# Shaping a minibinder against a Pseudogymnoascus thioesterase domain protein

A lone arginine stands out on the helical part of this site, the only charged side chain there among threonines, glutamines, a leucine and a methionine. Beside it runs a long loop with both hydrophobic and polar residues. The target is a thioesterase domain-containing protein from an unclassified Pseudogymnoascus, and the binder is an 82-residue miniprotein. All structures and outcomes here came from computation, and none was measured.

Target sequence: MSYPAPCNFPGAFKSLKMSTNPTVKAGLSASEQRDLQHYMTTTWTRALLTQGGQIVIPCRARNVKSSSESNFYAKILATPGTFARYLCFHGRLSMDPTSGGKEKILTEMHSLVRLEGDLNGFSDTLHGGVVCTLFDESMGLVLAYNIHGGLINVPDQEFHGENEGAAGFAVFTGEMTTRFLAAIKTPQDVLVTAVVDKVVGRKFFVTASMKDQHGKVLATGKAVWIAARLPASKL

Starting binder: FSAEDMKELARYYLGDPDLELDLVEEFNLKDDDGQDIRFFKFEATLPSDDDDDDEYDVLIYIFVYKENGELLATIFVIELEN

Folding the sequences together gives this model.
Amino acid sequence: MSYPAPCNFPGAFKSLKMSTNPTVKAGLSASEQRDLQHYMTTTWTRALLTQGGQIVIPCRARNVKSSSESNFYAKILATPGTFARYLCFHGRLSMDPTSGGKEKILTEMHSLVRLEGDLNGFSDTLHGGVVCTLFDESMGLVLAYNIHGGLINVPDQEFHGENEGAAGFAVFTGEMTTRFLAAIKTPQDVLVTAVVDKVVGRKFFVTASMKDQHGKVLATGKAVWIAARLPASKL
Amino acid sequence: FSAEDMKELARYYLGDPDLELDLVEEFNLKDDDGQDIRFFKFEATLPSDDDDDDEYDVLIYIFVYKENGELLATIFVIELEN
Repeated sequence: MSYPAPCNFPGAFKSLKMSTNPTVKAGLSASEQRDLQHYMTTTWTRALLTQGGQIVIPCRARNVKSSSESNFYAKILATPGTFARYLCFHGRLSMDPTSGGKEKILTEMHSLVRLEGDLNGFSDTLHGGVVCTLFDESMGLVLAYNIHGGLINVPDQEFHGENEGAAGFAVFTGEMTTRFLAAIKTPQDVLVTAVVDKVVGRKFFVTASMKDQHGKVLATGKAVWIAARLPASKL
Repeated sequence: FSAEDMKELARYYLGDPDLELDLVEEFNLKDDDGQDIRFFKFEATLPSDDDDDDEYDVLIYIFVYKENGELLATIFVIELEN
């Protein structure tokens, strides 16, 4: 049903155009709301958020839980001196090139992260291990999105009877290779992108990159994640 | 553009000409190229898409800025959890 807008549209809007507005999923924390506001003030991050079809999501790892789950990202790494800002978003789904039908999956997940000096190894330089944990978290996020969203499934026979009766499965890092291409100075904002390359049986092949404000690739990562069923009490 | 203009823009975007919006914050900011950005933050209550009479609170962010010679608005609708 169209609304007959032109006769009621304020004349002041004649010269104003609407960007392609991003969608914001429910559950964005107060700190993520402030990060969203902040990243709209920097031209390169604003361009990422407004390029069309973007969906801003809460980063589950940044939510404090009643258990010790996520303590690393939600407490230890959630200070003004560590990851001072952390905002996750993704674009439209992509066709799965290996599907017999036309199935869509999410192939890329993005995180904007403010890196601060408590993360340094050498003076003014990010500790290389921080790159590894950012890749691990970002890869986990894109895989969890697809698995919990029902976009990617692992058939029961791939588990060879493990934990019969479990409702689902989780994915775990099996191996990861990180390539460090440039020194990463702090403080700065970086873009971390995780990409699902392929799924073979229980193995999920994922890559990642870290870029600065100029699009320079500072590091890359490759990983194999393994699906495993867990006892229902652990899920 | 005033806060009242932005309320009308939000009503147009959401398709609700009678929507009540409360201004929470308004700032004039600069981007990294030195260009002005106008920021408006509103609170509003929207109806749920469910069959029941549930309502939910939102924040509405509106940014007005220039890009490539055009004046643009970007709107975020952010659900508040309860």

In the starting model, the binder's fourth strand paired with the target loop around K17 and S19, and its first helix covered target F9, F13 and M18. Its other strands faced target Q37, M40 and the arginine, R46. Every swap below was made in the binder and compared with the current lead, initially this starting sequence.

## Design 1: K66W/A73R

K66W/A73R came out far behind in the prediction, with no reliable pose. Binder K66 had only grazed target R46, whereas A73 had sat against target L16 and hydrogen-bonded through its backbone to K17 and S19. A long, charged arginine may fit poorly there, though the tryptophan could also have been responsible.

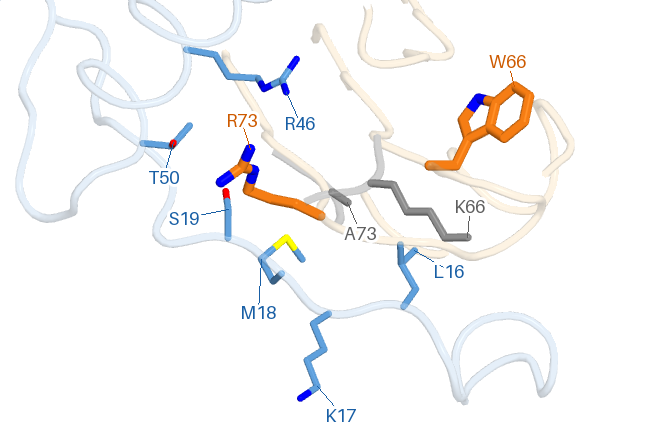
A73R and K66W laid onto the earlier pose near target L16 to S19, R46 and T50, with old side chains gray, new ones orange and target residues blue. These views use one predicted model apiece and draw its polar contacts as dashes; some don't hold up in repeat predictions, and the text doesn't count them.

## Design 2: F1M/Y61Q/L71T

With F1M/Y61Q/L71T, predicted binding was reduced. Binder F1 had covered target A12, F13 and L16, but methionine only brushed L16. Binder Q61 gained a hydrogen bond to target Q33, and T71 kept the leucine's contacts. Nearby, binder A73 lost a backbone hydrogen bond to target S19, so looser strand pairing may have contributed.

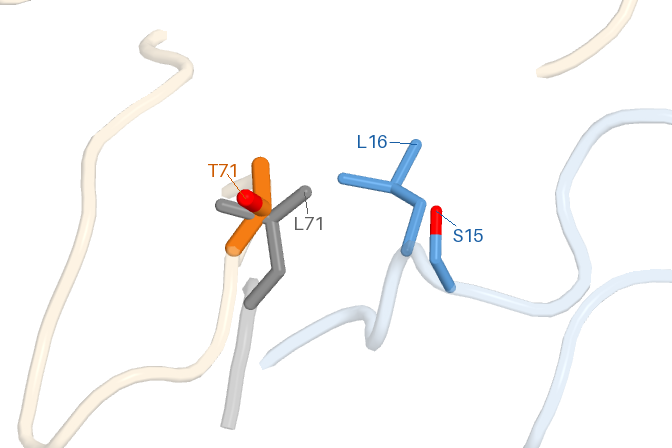
L71T beside target S15 and L16.

## Design 3: Y13K/Y65L

Y13K/Y65L was expected to be a much weaker binder. Y13, in the binder's helix, had rested on target M18, while lysine hardly reached target N21. Binder L65 still touched target R46, but E67 lost its salt bridge to that arginine. Removing the rings plausibly cost both hydrophobic cover and support around R46.

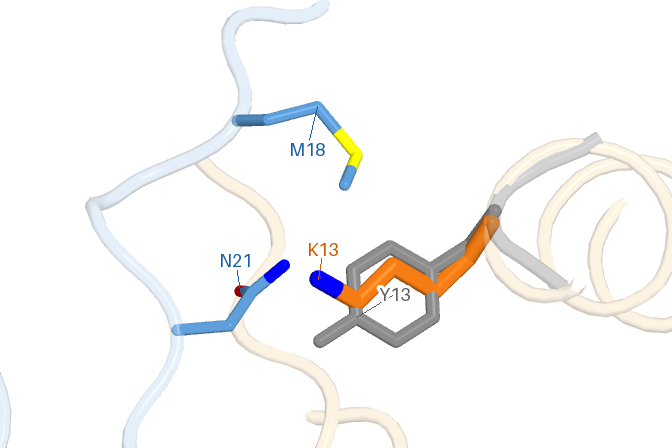
Y13K near target M18 and N21.

## Design 4: F1M/L72Y

F1M/L72Y was predicted to be neutral. Binder M1 kept only target F13 from the phenylalanine's patch, while Y72 retained the contact with target K17 and added S19. Either both positions were tolerant or a small loss and gain cancelled.

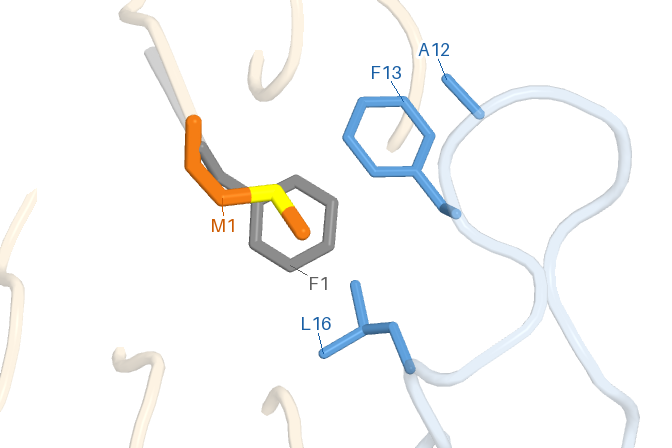
F1M near target A12, F13 and L16.

## Design 5: Y12L/D32L

Predicted binding fell sharply with Y12L/D32L. From a binder loop, D32 had hydrogen-bonded to both the backbone and side chain of target T43. A leucine side chain cannot do that, and it merely touched target T42. Binder position 12 also traded target A5 and F9 for P10 and F13. The lost hydrogen bonds offered a likely, though unisolated, explanation.

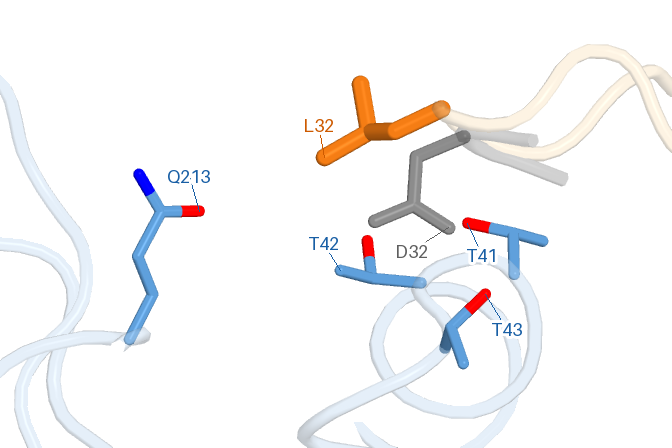
D32L with target T41, T42, T43 and Q213.

## Design 6: D33E/F63Y

D33E/F63Y came out ahead in the prediction and became the current lead. The longer E33 in the binder loop settled against target T43, which aspartate had scarcely reached. On the third strand, Y63 preserved the packing on target Q37 and M40 and added a hydrogen bond to Q37. Tyrosine seemed suited to this mixed surface, offering a ring to the methionine and a hydroxyl to the glutamine. Binder Y61 also gained a hydrogen bond to target Q33, and neither swap could be credited alone.

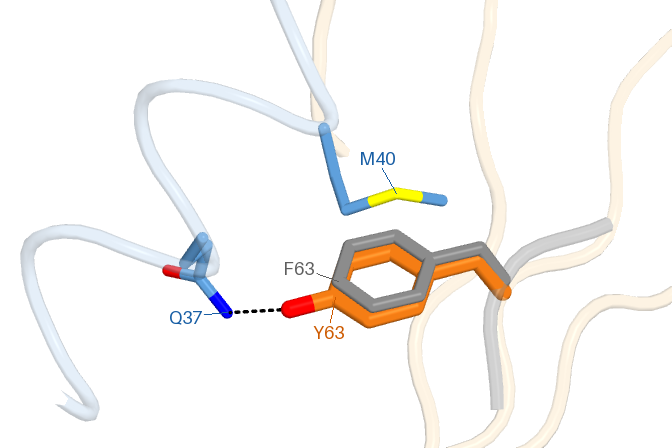
F63Y against target Q37 and M40.

## Design 7: F39N/A73T

F39N/A73T was predicted to be strongly deleterious. Binder position 39 only skimmed target Q37 before and after. T73 kept the backbone hydrogen bonds and added target F9 and M18 to its contacts, yet binder L29 lost target Q37 and T41. Crowding at 73 or poorer support within the binder's sheet might have shifted the fit.

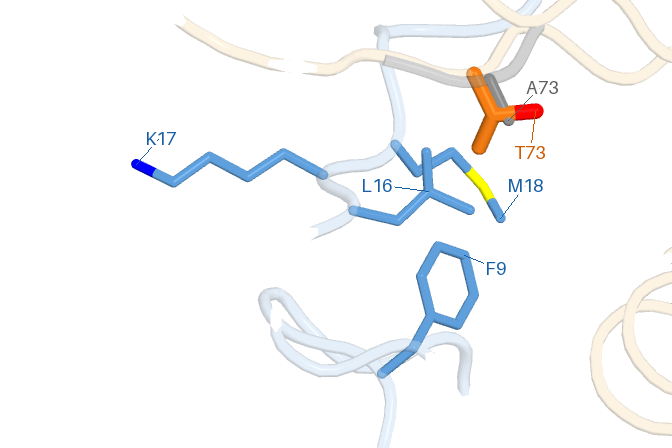
A73T among target F9, L16, K17 and M18.

## Design 8: E33R/A73F

E33R/A73F finished behind the current lead in the prediction. Binder R33 still touched target T43, despite the reversed charge. F73 spread across target F9 and L16 to M18, while binder I75 lost its hold on M18. The larger side chain may have displaced existing packing as it made its own.

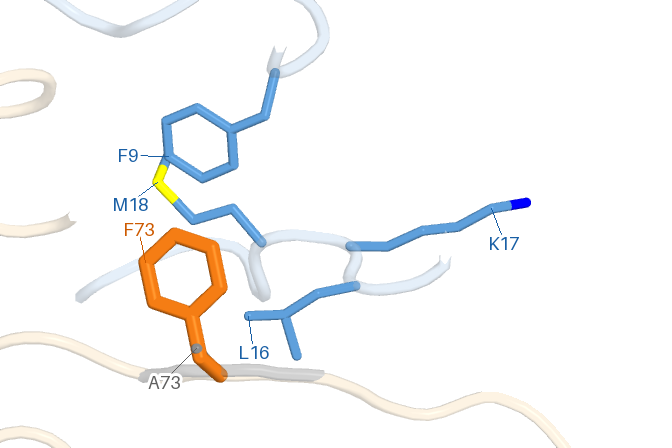
A73F with target F9, L16, K17 and M18.

## Design 9: F1M/L9V/L72T

F1M/L9V/L72T left predicted binding essentially unchanged. Binder M1 touched target F13 as well as L16, V9 moved from target M18 to F9 and F13, and T72 exchanged target K17 for S19. The helix apparently could rearrange its hydrophobic contacts at little net cost.

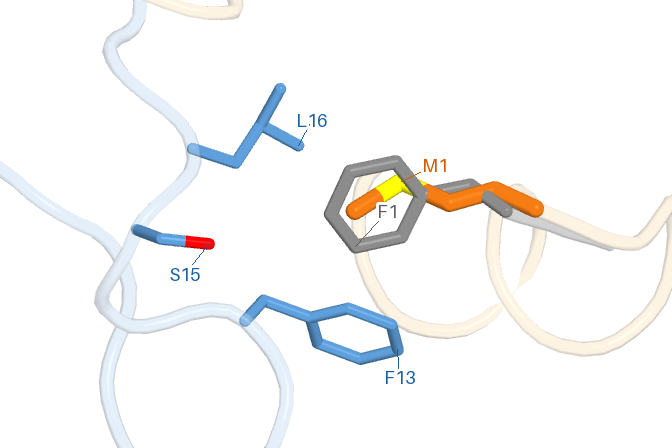
F1M beside target F13, S15 and L16.

## Design 10: Y63F/Y65D/F76W

Y63F/Y65D/F76W was predicted to be very harmful, and no dependable pose emerged. Y63F only restored the starting residue, which made the other swaps likelier causes. Y65D removed a ring from target R46, although it offered an opposite charge. Binder F76 had nestled among target P22, V24, L36 and M40, where tryptophan may have been too large.

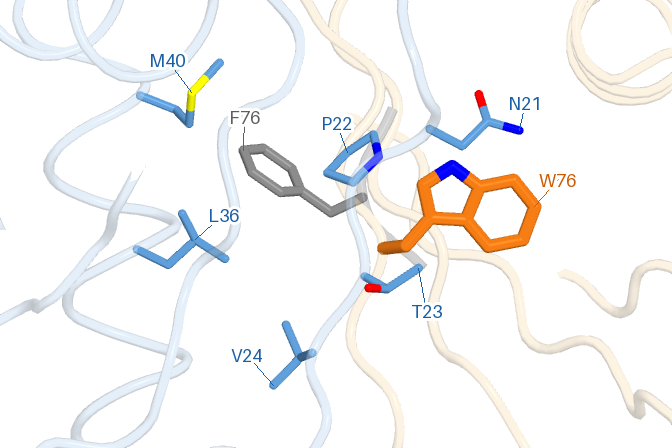
F76W near target P22, V24, L36 and M40.

## Design 11: L14I/F39R

L14I/F39R was predicted to be harmless, with no gain. Binder I14 reached target Y3, where leucine had no steady partner, and R39 turned a glancing contact with target Q37 into a hydrogen bond. Binder L29 lost target Q37 and T41, perhaps offsetting these additions.

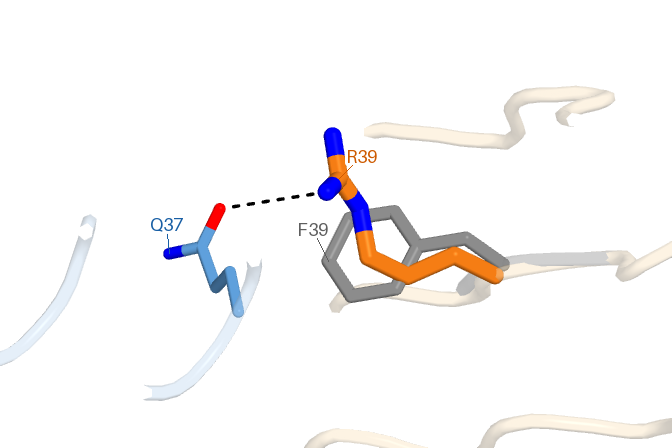
F39R next to target Q37.

## Design 12: D5I/D32N

D5I/D32N was expected to be a weaker binder. Binder I5 leaned more fully on target F13, and N32 retained the aspartate's hydrogen bonds to target T41 and T43. The contacts did not explain the decline. Both swaps removed a negative charge, which may have mattered.

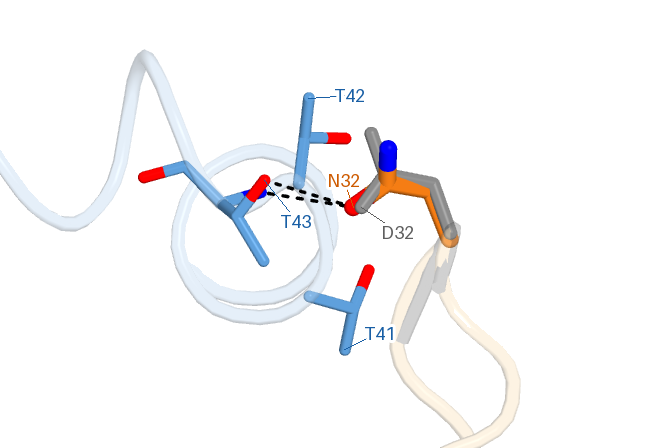
D32N alongside target T41, T42 and T43.

## Design 13: F1Y/L71H

F1Y/L71H came out level in the prediction. Binder Y1 added target F13 to its contact with L16. Like leucine, H71 lay on target L16 and paired with the K17 backbone, an interaction that needs no particular side chain.

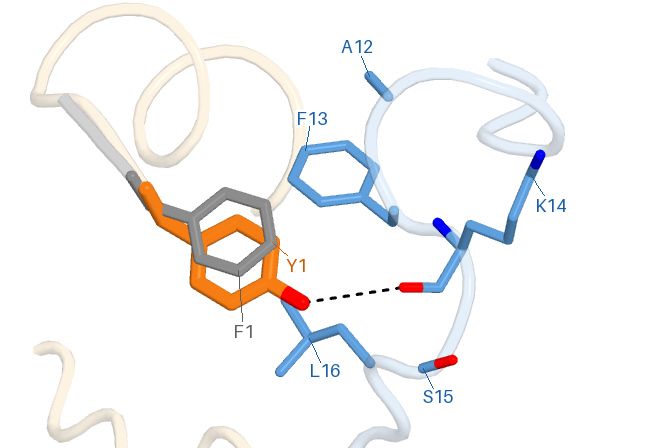
F1Y near target A12 to L16.

## Design 14: E70A/T74V

Predicted binding was reduced by E70A/T74V, and the pose changed. Alanine at binder position 70 gave up the salt bridge to target K17. T74 had hydrogen-bonded to target S19 and touched M40, while the similarly sized valine, lacking a hydroxyl, kept neither and made a backbone hydrogen bond to N21. These polar side chains may have helped position the strand.

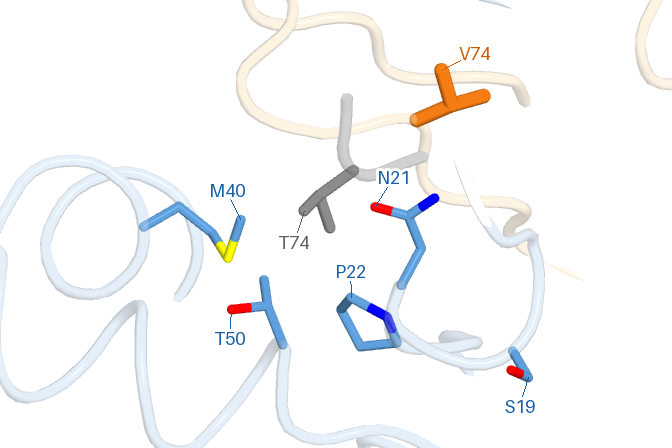
T74V with target S19, N21, P22, M40 and T50.

## Design 15: F1K/L72V/E81F

F1K/L72V/E81F was predicted to be deleterious. Binder K1 left target L16 and barely reached S15, V72 shifted from target K17 to S19, and F81 rested on target G27. Lysine was probably a poor match for the hydrophobic patch, although binder L29 also lost its contacts with target Q37 and T41.

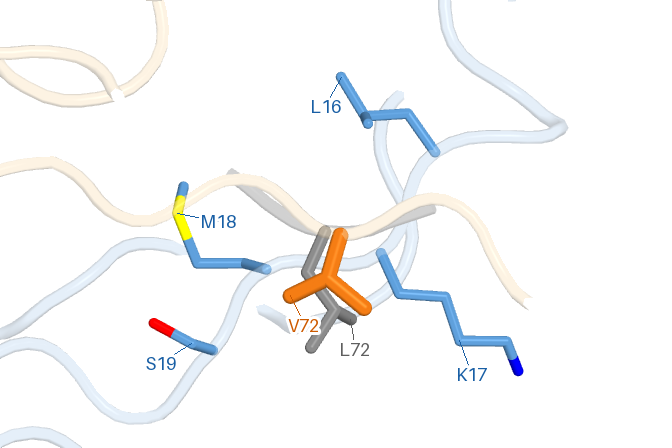
L72V beside target L16 to S19.

## Design 16: F1M/L72T/E79P

Predicted binding was improved by F1M/L72T/E79P, which became the current lead. Binder M1 stayed on target L16, and T72 moved from target K17 to S19. Late in the fourth strand, P79 touched target V24 as well as A26, and neighbouring I78 traded target Q33 for L28. Proline's rigid, nonpolar ring plausibly suited this hydrophobic stretch. The other swaps had appeared in the neutral design 9, which pointed toward E79P, but L9V could have masked a benefit there.

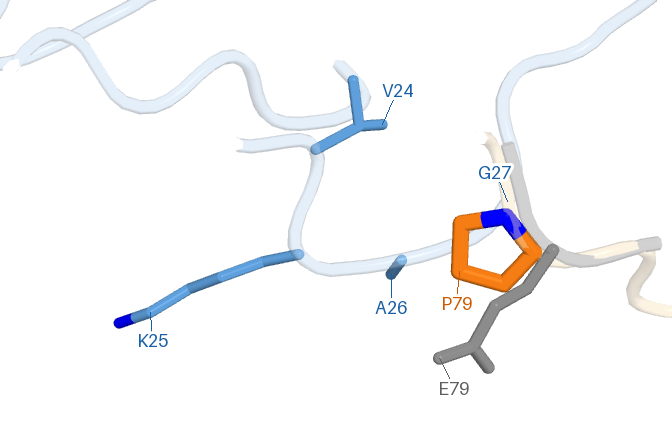
E79P along target V24 to G27.

## Design 17: Y12N/Y63W/L71V

Y12N/Y63W/L71V fell behind in the prediction, with a shifted pose. Binder W63 added target L36 and hydrogen-bonded to Q37. However, N12 abandoned target F9 and M18, and V71 lost both target L16 and the backbone pairing with K17. Binder E70's salt bridge to K17 went too, so losses along the target loop seemed to outweigh the tryptophan's gains.

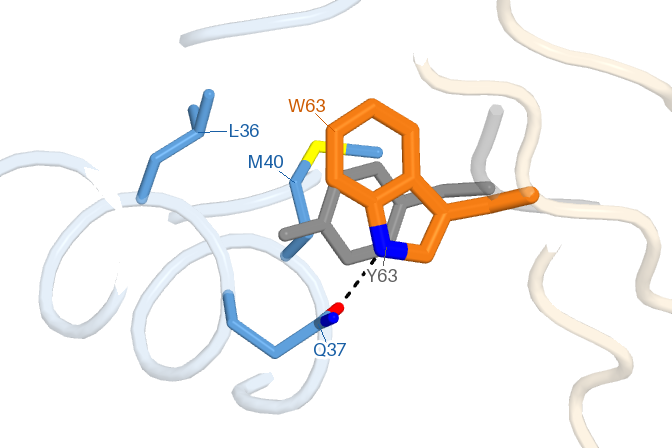
Y63W against target L36, Q37 and M40.

## Design 18: I78L/E81Y

I78L/E81Y was predicted to be harmful. Binder L78 kept target V24 but exchanged L28 for Q33, and P79 lost V24. E81 had hydrogen-bonded to the backbone of target G27, which tyrosine hardly touched. Together, the swaps appeared to loosen this end of the strand.

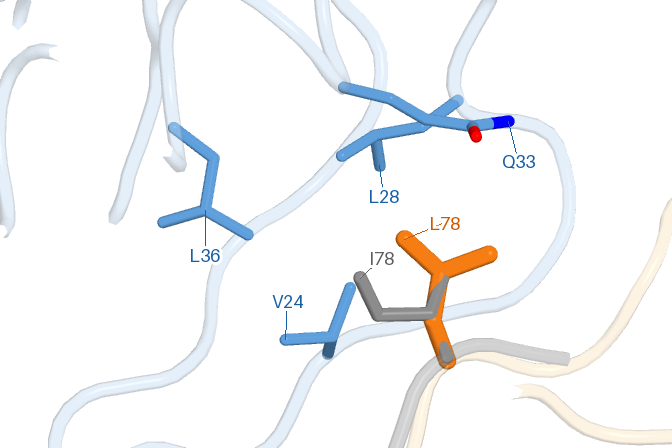
I78L among target V24, L28, Q33 and L36.

## The best design and what this target wants

Design 16 was the best overall, carrying F1M/D33E/F63Y/L72T/E79P. It came out ahead of the start in the prediction, with a confidently modelled interface.

Final binder: MSAEDMKELARYYLGDPDLELDLVEEFNLKDDEGQDIRFFKFEATLPSDDDDDDEYDVLIYIYVYKENGELTATIFVIPLEN

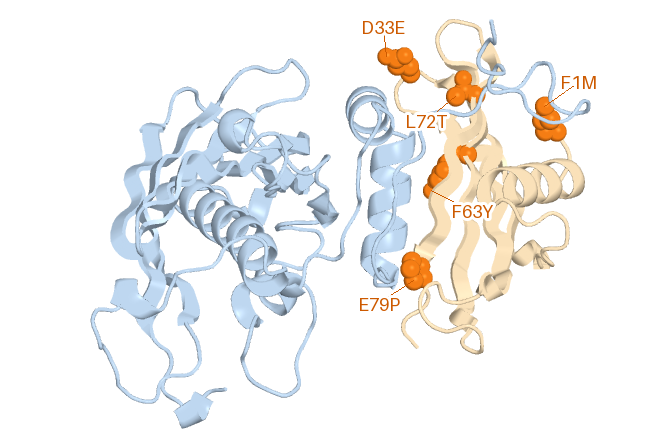
The whole final complex, with the target pale blue, the binder pale orange and side chains that differ from the start as orange spheres.

The predictions favored a binder strand paired with the target loop through the backbones of positions 71, 73 and 75. Along that strand, they favored E70 opposite target K17, a small alanine at 73 and a threonine hydroxyl at 74 for target S19. Binder F76, I78 and P79 supplied nonpolar cover from target P22 to L28, and E81 bonded to the G27 backbone.

On the target's helical side, the preferred set was binder Y63 on Q37 and M40, Y65 and D31 at R46, and acidic D32 and E33 at T43. Aromatic binder residues 12 and 13 covered target F9 and M18. Binder positions 1 and 72 accepted several side chains, with methionine, phenylalanine or tyrosine suiting position 1.

Because swaps came in groups, the warnings remain inferences. The predictions disfavored designs that enlarged binder A73 or F76, removed the rings at 12, 13 or 65, replaced D32 or E81, or stripped the polar groups from 70 and 74. Extra contacts seldom paid off when existing packing or hydrogen bonds were lost.